Engineer: An aspartate in one of the target's loops meets both CDR-H1 and CDR-H3 of the starting antibody Fv. The target is a DUF4219 domain-containing protein from Prunus dulcis: MASEPGTAELRTPVFNGENYEFWSIRMKTILKSHGLWDLVENGFDVSDPKPGKEEEEGSKVAEVEKSTMAEILMKDARALGLIQSAVSDQIFPKILNEETSKGAWDILKQEFRGDK

The starting Fv is: VH: QVQLQQSGDDLVKPGASVKLSCKASGYNFANDAFDWIKQRPGQGLEWIGRILYLLGKTYYNEIFKGKATLTVDISSSTAYIQLSSLSSEDSAVYFCARGRLGRPYFEYWGQGTSVTVSS VL: DIQMTQSPASLSASVGETVTITCRTSGDIKNYLAWYQQKQGKSPQLLVYNANNLADGVPSRFSGSGSVTQYTLKISSLQPEDFGNYYCQHYYDETLTFGGGTKVEIK

In silico complex, binder last:
């Protein structure tokens, strides 16, 4: 395993409660570089509780749905982890109960956009 | 809530290709899908295929493999269908519709794009 | 692939009548079936999903029923705006299939 000269891992900026606009632009860029920003911005919908929960059956559609949904959930967990790593221990409690990347992102936006 | 705006009608020559677009506005979940449906004049509905918005995975009706190619541009919320090697059998209205994982019925439909293949 | 047969291909009815349209399938589709209405020159619109759930904004005179391999759309007290084409669609397997359609005409 060898790194080429001039290549570096993107460093996740850490939000400490100041300069939200600056942090959010950098963080959005990082999420885009991982192909995750559209998931964070738009979120995803779980199966409609009534139709999708009425009968769980062995249809081919249901099986394809499970594996595809698992892939989306794995991507969301990765995006959420990046956001959590990008906040200080002082900020983390504000998002600790959020189970989706969109949920965590929106809380920070709602609380800090336009600060100062 | 969701609105699907399709590109304008096309008049094309046999053997050519055409690319039709479907722009979604409003709310777009990452697990939404775009489906394309063909309707020849005076005839019924025929499912062409589906593309998943975020993952880009495609599913085709077997009879349209080689004829239709589905793509999506996430940044513009736009789905595309390219139809190749056009013949008179391809003259039809093409609809886009929105499906979703677990709910592959079509709640939202575009207005349709008429493609006319003439010599 | 599961085959679908929609009947009748056309019917004539007067305002106020009750009509039924049937879809039969070659195998059990476990209620993964929708019904659509399409008026002349317009896009299809969803009426019923999962065999018997009425879509938002659809008048209660429309109802879906059936199970396994036979499904029915019922239109009670037909109104002038109900004339047009109707399609069933299953989504049980990877290929989404529409029925052949039923044209409902004014008598």
């Amino acid at each position: 395993m060898a790194s080429e000269p001039g290549t570096a891992e993107l460093r996740t900026p850490v939000f400490n409660g100041e300069n939200y606009e600056f942090w959010s632009i950098r963080m959005k860029t990082i999420l885009k570089s991982h192909g995750l920003w559209d998931l964070v911005e738009n979120g995803f919908d779980v199966s409609d509780p009534k139709p999708g929960k009425e009968e769980e059956e062995g249809s081919k559609v249901a099986e394809v749905e499970k594996s595809t949904m698992a892939e989306i959930l794995m991507k969301d967990a990765r995006a959420l982890g990046l956001i959590q790593s990008a906040v200080s221990d002082q900020i983390f409690p504000k998002i600790l109960n959020e189970e989706t990347s969109k949920g965590a992102w929106d809380i920070l936006k709602q609380e800090f956009r336009g600060d100062k | 809530q969701v609105q699907l705006q399709q590109s304008g009608d096309d008049l094309v020559k046999p053997g050519a290709s055409v690319k039709l677009s479907c722009k979604a506005s409003g709310y777009n979940f990452a697990n939404d899908a775009f489906d394309w449906i063909k309707q020849r004049p005076g005839q019924g509905l025929e499912w062409i295929g589906r593309i998943l918005y975020l993952l880009g995975k495609t599913y085709y009706n077997e009879i349209f493999k080689g004829k239709a190619t589905l793509t999506v541009d996430i940044s513009s919320s736009t789905a595309y269908i390219q139809l190749s090697s056009l013949s008179s059998e391809d003259s039809a209205v093409y609809f886009c519709a929105r499906g979703r994982l677990g709910r592959p019925y079509f709640e939202y439909w575009g207005q349709g794009t008429s493609v006319t293949v003439s010599s | 692939d599961i085959q679908m047969t929609q009947s009748p291909a056309s019917l004539s009815a007067s305002v106020g009548e009750t009509v039924t349209i049937t879809c039969r399938t070659s195998g059990d589709i476990k209620n993964y079936l929708a019904w659509y209405q399409q008026k002349q020159g317009k896009s299809p619109q969803l009426l019923v999903y999962n065999a018997n759930n009425l879509a938002d904004g659809v008048p209660s005179r429309f109802s879906g029923s059936g199970s396994v391999t036979q499904y029915t759309l019922k239109i009670s007290s037909l109104q002038p705006e109900d004339f047009g084409n109707y399609y069933c669609q299953h989504y049980y397997d990877e290929t989404l299939t529409f029925g052949g359609g039923t044209k409902v005409e004014i008598k």

Analyst: That is Asp45. Target residues go unprefixed, while H: and L: mark the antibody's heavy and light chains, each numbered sequentially. All structures and binding outcomes here are computed, not measured. Each mutant is built on the reference, the best design so far.

Engineer: Should I prioritize H:p.Asn28Ser, H:p.Arg100Tyr and H:p.Tyr105Val together? H:Asn28 grazes Asn42, H:Arg100 salt-bridges Asp45, and H:Tyr105 has no steady contact.

Analyst: No, predicted binding falls sharply, and no reliable pose emerges. Losing the charge pair with Asp45 may matter, but the three effects can't be separated.

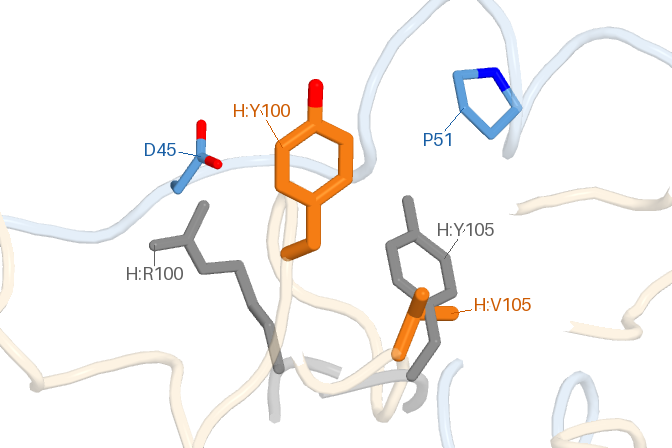
H:p.Arg100Tyr and H:p.Tyr105Val overlaid on the reference pose near Asp45 and Pro51, with old side chains gray, new ones orange and target residues blue. Only one of the repeated predictions is pictured each time, with dashes for its possible hydrogen bonds; the text follows the consensus of the predictions, so the two can differ.

Engineer: H:Arg103 pairs with Asp45 and lies against Asp48, H:Tyr105 has no steady partner, and L:Tyr32 touches Ser59. Claim: H:p.Arg103Ser with H:p.Tyr105Arg and L:p.Tyr32Phe beats the reference. Agree?

Analyst: Disagree; it is predicted to bind worse, and its placement is uncertain. Perhaps an arginine two positions along can't replace the one facing those aspartates.

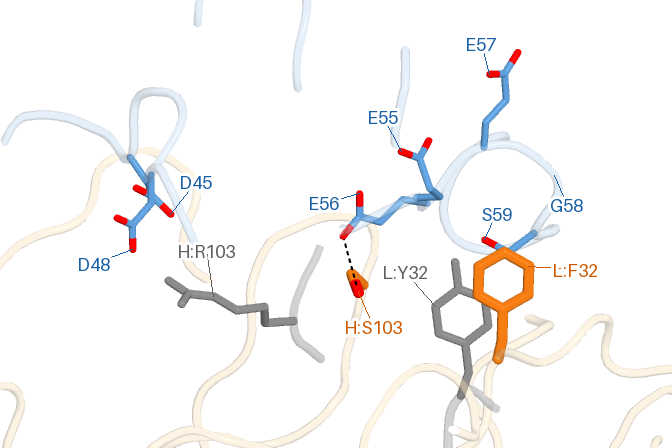
L:p.Tyr32Phe and H:p.Arg103Ser with Asp45, Asp48, Glu56 and Ser59.

Engineer: H:Tyr53, in CDR-H2, only brushes Asn42. Does H:p.Tyr53Lys favour binding or disfavour it?

Analyst: The prediction favours it, so this becomes the reference. H:Lys53 forms a salt bridge with Asp38, H:Ala30 also reaches Asp38, and H:Asn31 and H:Leu54 gain Ile72. Trading an underused ring for a charge pair probably seats the loops better.

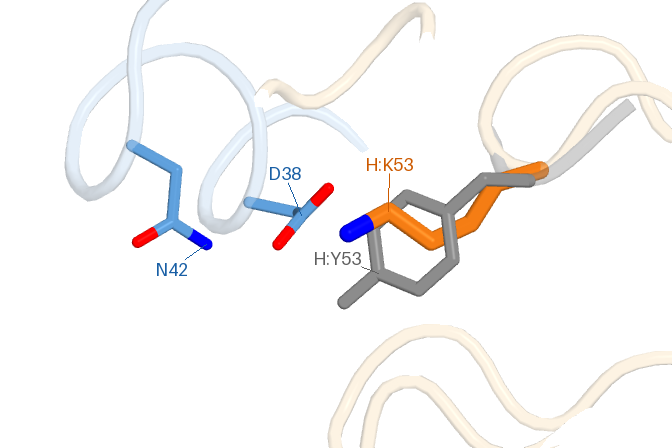
H:p.Tyr53Lys with Asp38 and Asn42.

Engineer: H:Phe29, in CDR-H1, rests on Phe44 and Asp45. Say whether H:p.Phe29Lys raises binding.

Analyst: It doesn't; predicted binding is about flat, and the reference stays. Lysine keeps both contacts and hydrogen-bonds to the Asn42 backbone. H:Tyr27 and H:Leu101 gain Asp45, while H:Leu101 loses Glu65. Lysine's long hydrocarbon stem apparently substitutes for the ring.

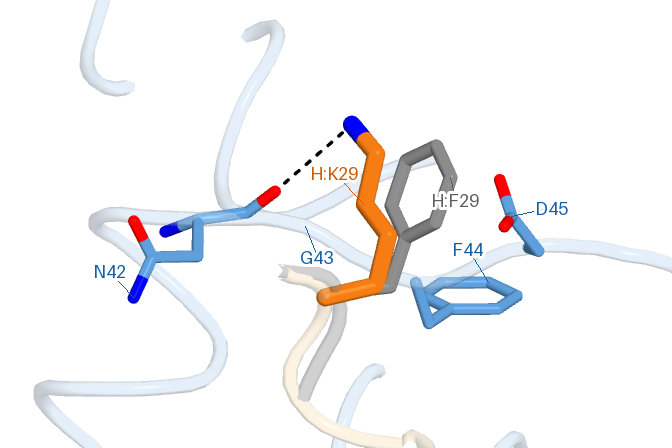
H:p.Phe29Lys with Asn42, Gly43, Phe44 and Asp45.

Engineer: H:Leu52 just reaches Thr68. Tell me what H:p.Leu52Arg does to affinity.

Analyst: It lowers predicted affinity greatly, leaving no dependable pose. A long, charged side chain may not fit here, even with Glu65 nearby.

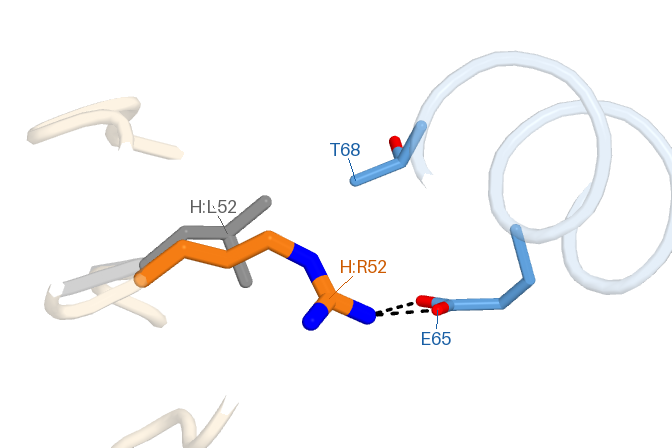
H:p.Leu52Arg with Glu65 and Thr68.

Engineer: Would H:p.Asn28Thr, H:p.Arg100Asn and L:p.Tyr92Leu strengthen the grip? H:Asn28 grazes Asn42, H:Arg100 pairs with Asp45, and L:Tyr92 touches Ser59 and makes backbone hydrogen bonds with Lys60 and Val61.

Analyst: No, the modelled grip is much weaker, and the pose moves. H:Thr28 still grazes Asn42, H:Asn100 holds nothing steadily, and L:Leu92 only skims Val61. Losing the Asp45 bridge is again a suspect, though the light chain loses contacts too.

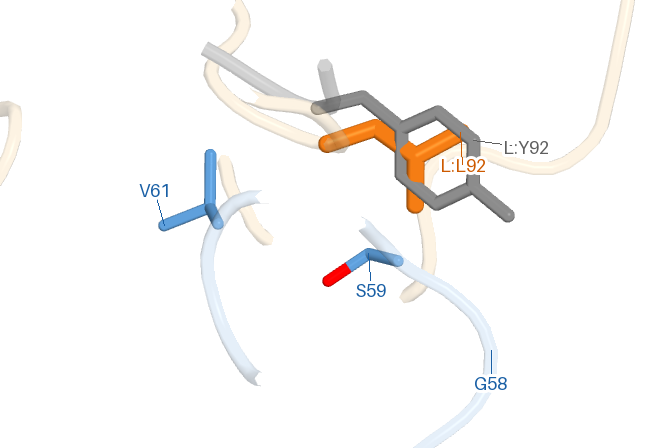
L:p.Tyr92Leu with Gly58, Ser59 and Val61.

Engineer: H:Asn31 touches Phe44, Asp45 and Ile72 and hydrogen-bonds to the Asp45 backbone. H:Lys57 pairs with Glu71, and L:Tyr32 meets Ser59. Should I prioritize H:p.Asn31Val with H:p.Lys57Thr and L:p.Tyr32Asn?

Analyst: No, expected binding drops steeply, with no trustworthy pose. The mutant gives up an amide, a charge pair and a ring at once, and any of them could matter.

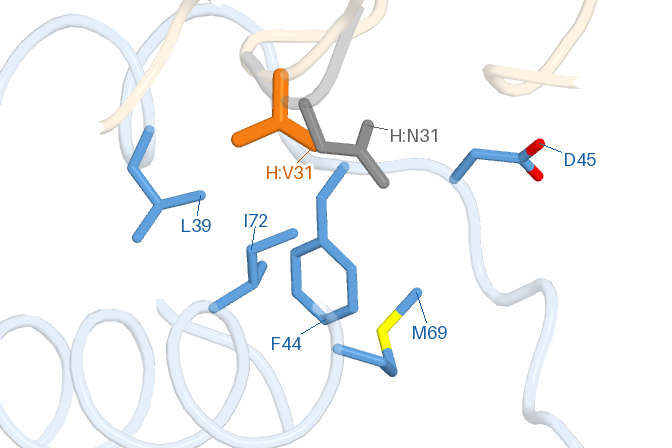
H:p.Asn31Val overlaid on the reference pose near Phe44, Asp45 and Ile72.

Engineer: Claim: H:p.Asn31Asp alone, at that same contact with the Asp45 backbone, binds better than the reference. Agree?

Analyst: Disagree; it is predicted to bind far worse and has no clear pose. Aspartate keeps the shape but, like valine, lacks the amide's hydrogen-bond donor, which may be needed. It could also repel Asp45.

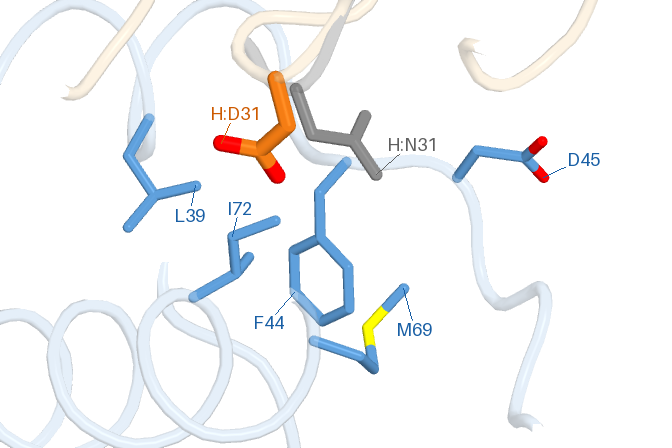
H:p.Asn31Asp overlaid on the reference pose near Phe44, Asp45 and Ile72.

Engineer: H:Tyr59 lies against Val64, and L:Tyr32 against Ser59. Does H:p.Tyr59Leu with L:p.Tyr32Phe favour binding?

Analyst: The prediction strongly disfavours it, and the pose is unresolved. Every mutant changing L:Tyr32 has lost its hydroxyl and fared worse, but always alongside other mutations, so its role is only suggested.

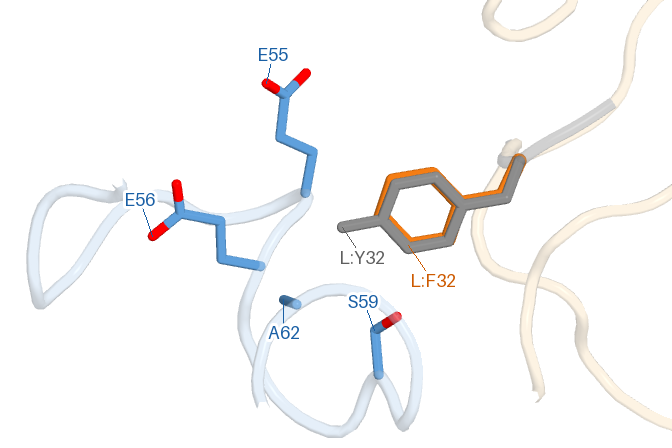
L:p.Tyr32Phe overlaid on the reference pose near Glu56, Ser59 and Ala62.

Engineer: H:Leu101 sits on Glu65 and Thr68, L:Lys30 brushes Glu57, and L:Asp93 brushes Lys60 and Val61. Say whether H:p.Leu101Phe, L:p.Lys30Leu and L:p.Asp93Arg together raise binding.

Analyst: They don't; they lower predicted binding a great deal, without a convincing pose. The ring may crowd the helix, or the light chain's altered charges may suit their neighbours poorly.

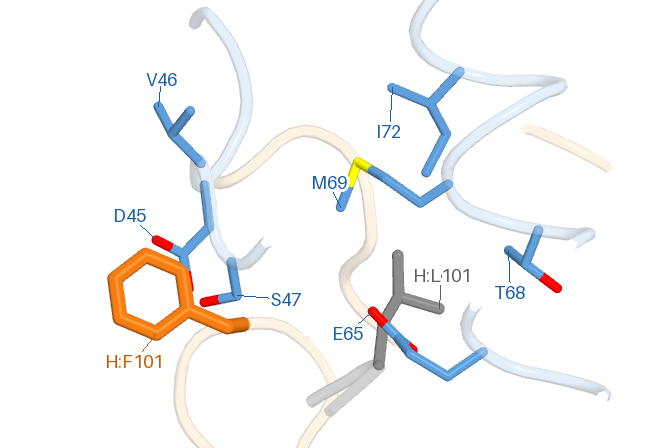
H:p.Leu101Phe overlaid on the reference pose near Glu65, Thr68 and Met69.

Engineer: H:Gly102, in CDR-H3, hydrogen-bonds to Glu65 through its backbone. Tell me what H:p.Gly102Ser does to affinity.

Analyst: It lowers computed affinity sharply, and the antibody can't be placed reliably. A small polar side chain might disturb the loop without adding useful packing, but the contacts don't settle it.

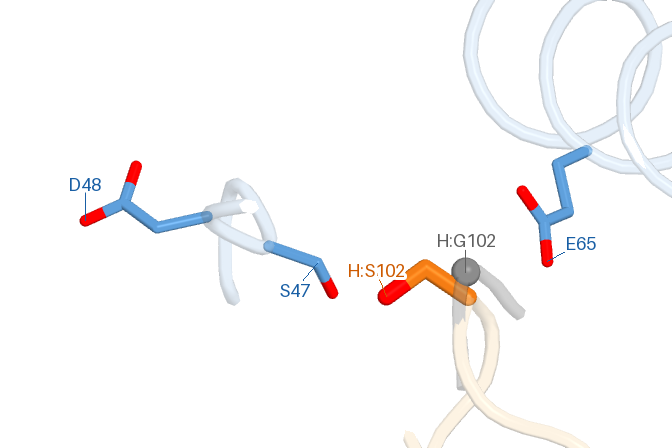
H:p.Gly102Ser with Ser47, Asp48 and Glu65.

Engineer: H:Phe29 rests on Phe44 and Asp45, and H:Leu54 on Leu39, Ile72 and Lys75. Would H:p.Phe29Lys with H:p.Leu54Phe strengthen the grip?

Analyst: Yes, predicted binding strengthens, and both mutations enter the reference. H:Lys29 behaves as before, while H:Phe54 keeps the leucine's partners and adds Gly35 and Asp38. Since the lysine alone made little difference, the gain probably comes from the ring covering more of this partly hydrophobic patch.

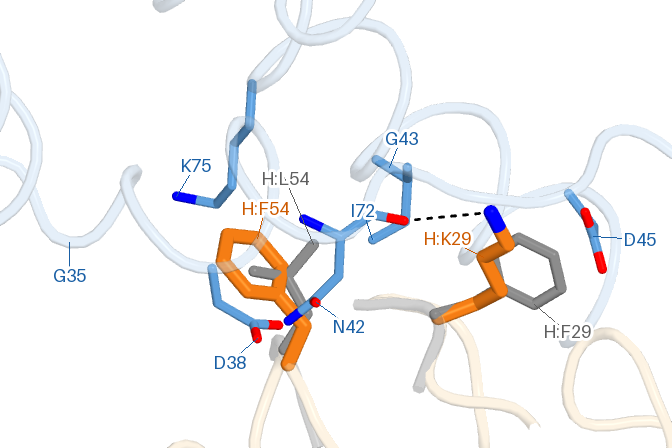
H:p.Leu54Phe and H:p.Phe29Lys with Gly35, Asp38, Asn42, Asp45, Ile72 and Lys75.

Engineer: L:Asn31, in CDR-L1, has no steady target contact. Should I prioritize L:p.Asn31Asp?

Analyst: No particular reason; predicted binding is essentially unchanged, so the reference stands. L:Asp31 only grazes Lys53, probably too loosely for the opposite charges to help.

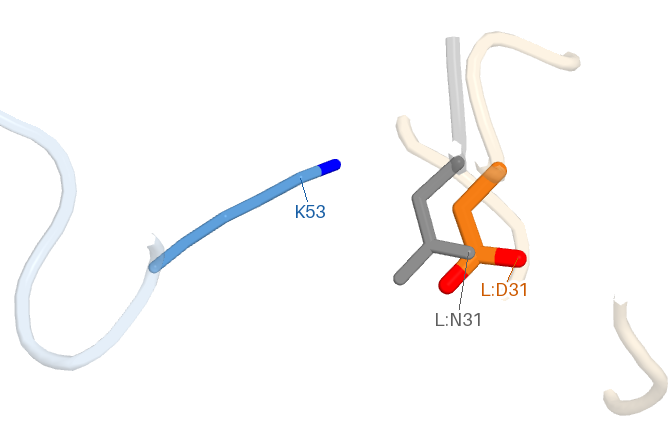
L:p.Asn31Asp with Lys53.

Engineer: L:Leu96, in CDR-L3, also lacks a steady partner. Claim: L:p.Leu96Val makes a better binder. Agree?

Analyst: Disagree; it is about equal in the prediction and isn't kept. Valine makes no steady contact either, though L:Glu94 slips off Val64. A modest trim away from the target seems tolerated.

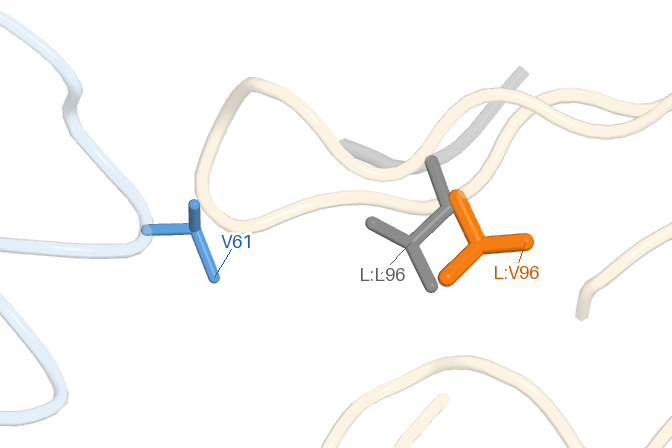
L:p.Leu96Val with Val61.

Engineer: H:Leu55 contacts Thr68, Glu71, Ile72 and Lys75, L:Glu94 touches Val64, and L:Thr95 holds nothing steadily. Do H:p.Leu55Pro, L:p.Glu94Val and L:p.Thr95Pro together favour binding?

Analyst: They are predicted to disfavour it. H:Pro55 only skims Thr68 and Glu71, L:Val94 skims Val61, and L:Pro95 stays clear. H:Phe54 loses Asp38 and Leu39, and H:Asn31 loses Ile72. New contacts with Glu65, including a salt bridge from H:Arg50, apparently don't repay the lost helix packing.

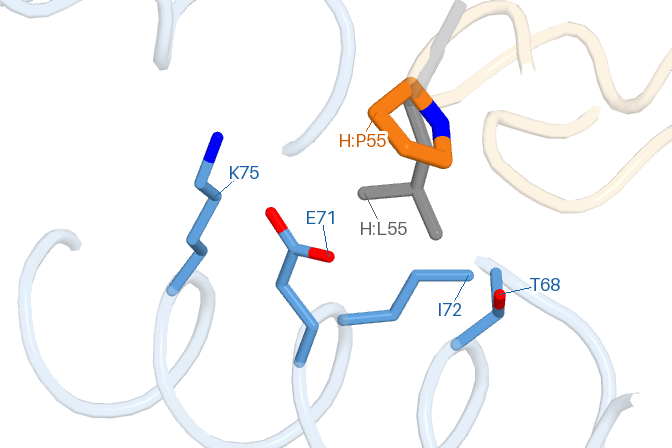
H:p.Leu55Pro with Thr68, Glu71, Ile72 and Lys75.

Engineer: H:Asn28 grazes Asn42, H:Gly102 now has no steady contact, and L:Tyr92 touches Ser59 and makes a backbone hydrogen bond with Val61. Say whether H:p.Asn28Phe, H:p.Gly102Leu and L:p.Tyr92Asp together raise binding.

Analyst: They do, by a large predicted margin, and all three are kept. H:Leu102 settles against Val64 and Glu65, offering hydrophobic bulk that serine couldn't. H:Phe28 still only grazes Asn42, and L:Asp92 sits near the like-charged Glu56. H:Arg100 gains a salt bridge with Asp45 and contact with Asp48, while H:Tyr59 leaves Val64. The leucine is a plausible contributor, but no mutation here is isolated.

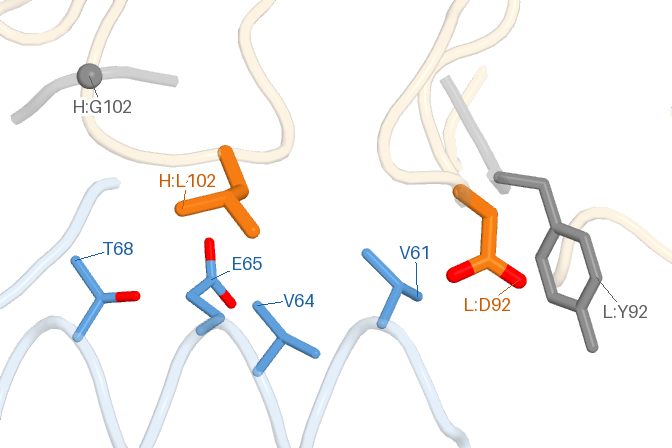
L:p.Tyr92Asp and H:p.Gly102Leu with Val61, Val64, Glu65 and Thr68, the old binder overlaid on the new pose.

Engineer: Which design is best overall?

Analyst: That one, with a confidently modelled interface and far better predicted binding than the start. It carries H:p.Asn28Phe, H:p.Phe29Lys, H:p.Tyr53Lys, H:p.Leu54Phe, H:p.Gly102Leu and L:p.Tyr92Asp: VH: QVQLQQSGDDLVKPGASVKLSCKASGYFKANDAFDWIKQRPGQGLEWIGRILKFLGKTYYNEIFKGKATLTVDISSSTAYIQLSSLSSEDSAVYFCARGRLLRPYFEYWGQGTSVTVSS VL: DIQMTQSPASLSASVGETVTITCRTSGDIKNYLAWYQQKQGKSPQLLVYNANNLADGVPSRFSGSGSVTQYTLKISSLQPEDFGNYYCQHYDDETLTFGGGTKVEIK

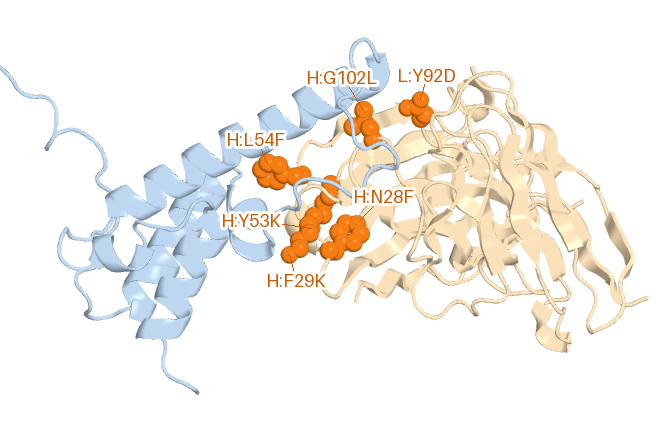
The whole final complex, with the target pale blue, the binder pale orange and side chains differing from the start as orange spheres.

Engineer: So what does this target want from a binder?

Analyst: The predictions favour positive charges placed against its acidic residues: H:Lys53 at Asp38, H:Lys57 at Glu71, H:Arg100 at Asp45 and Asp48, and H:Arg103 at Glu56 and Glu65. They also favour hydrophobic side chains on its helices: H:Phe54 and H:Leu55 around Leu39, Ile72 and Lys75, and H:Leu101 and H:Leu102 along Val64, Glu65 and Met69. The Asp45 backbone suits the neutral amide of H:Asn31, and L:Tyr32 hydrogen-bonds to Glu56 in the final model.

The clearest things to avoid are H:Asp31, H:Arg52 and H:Ser102, each predicted to be very damaging alone. Removing the CDR-H3 arginines, replacing L:Tyr32 or introducing H:Pro55 also looks unfavourable, although that evidence comes only from combined mutations.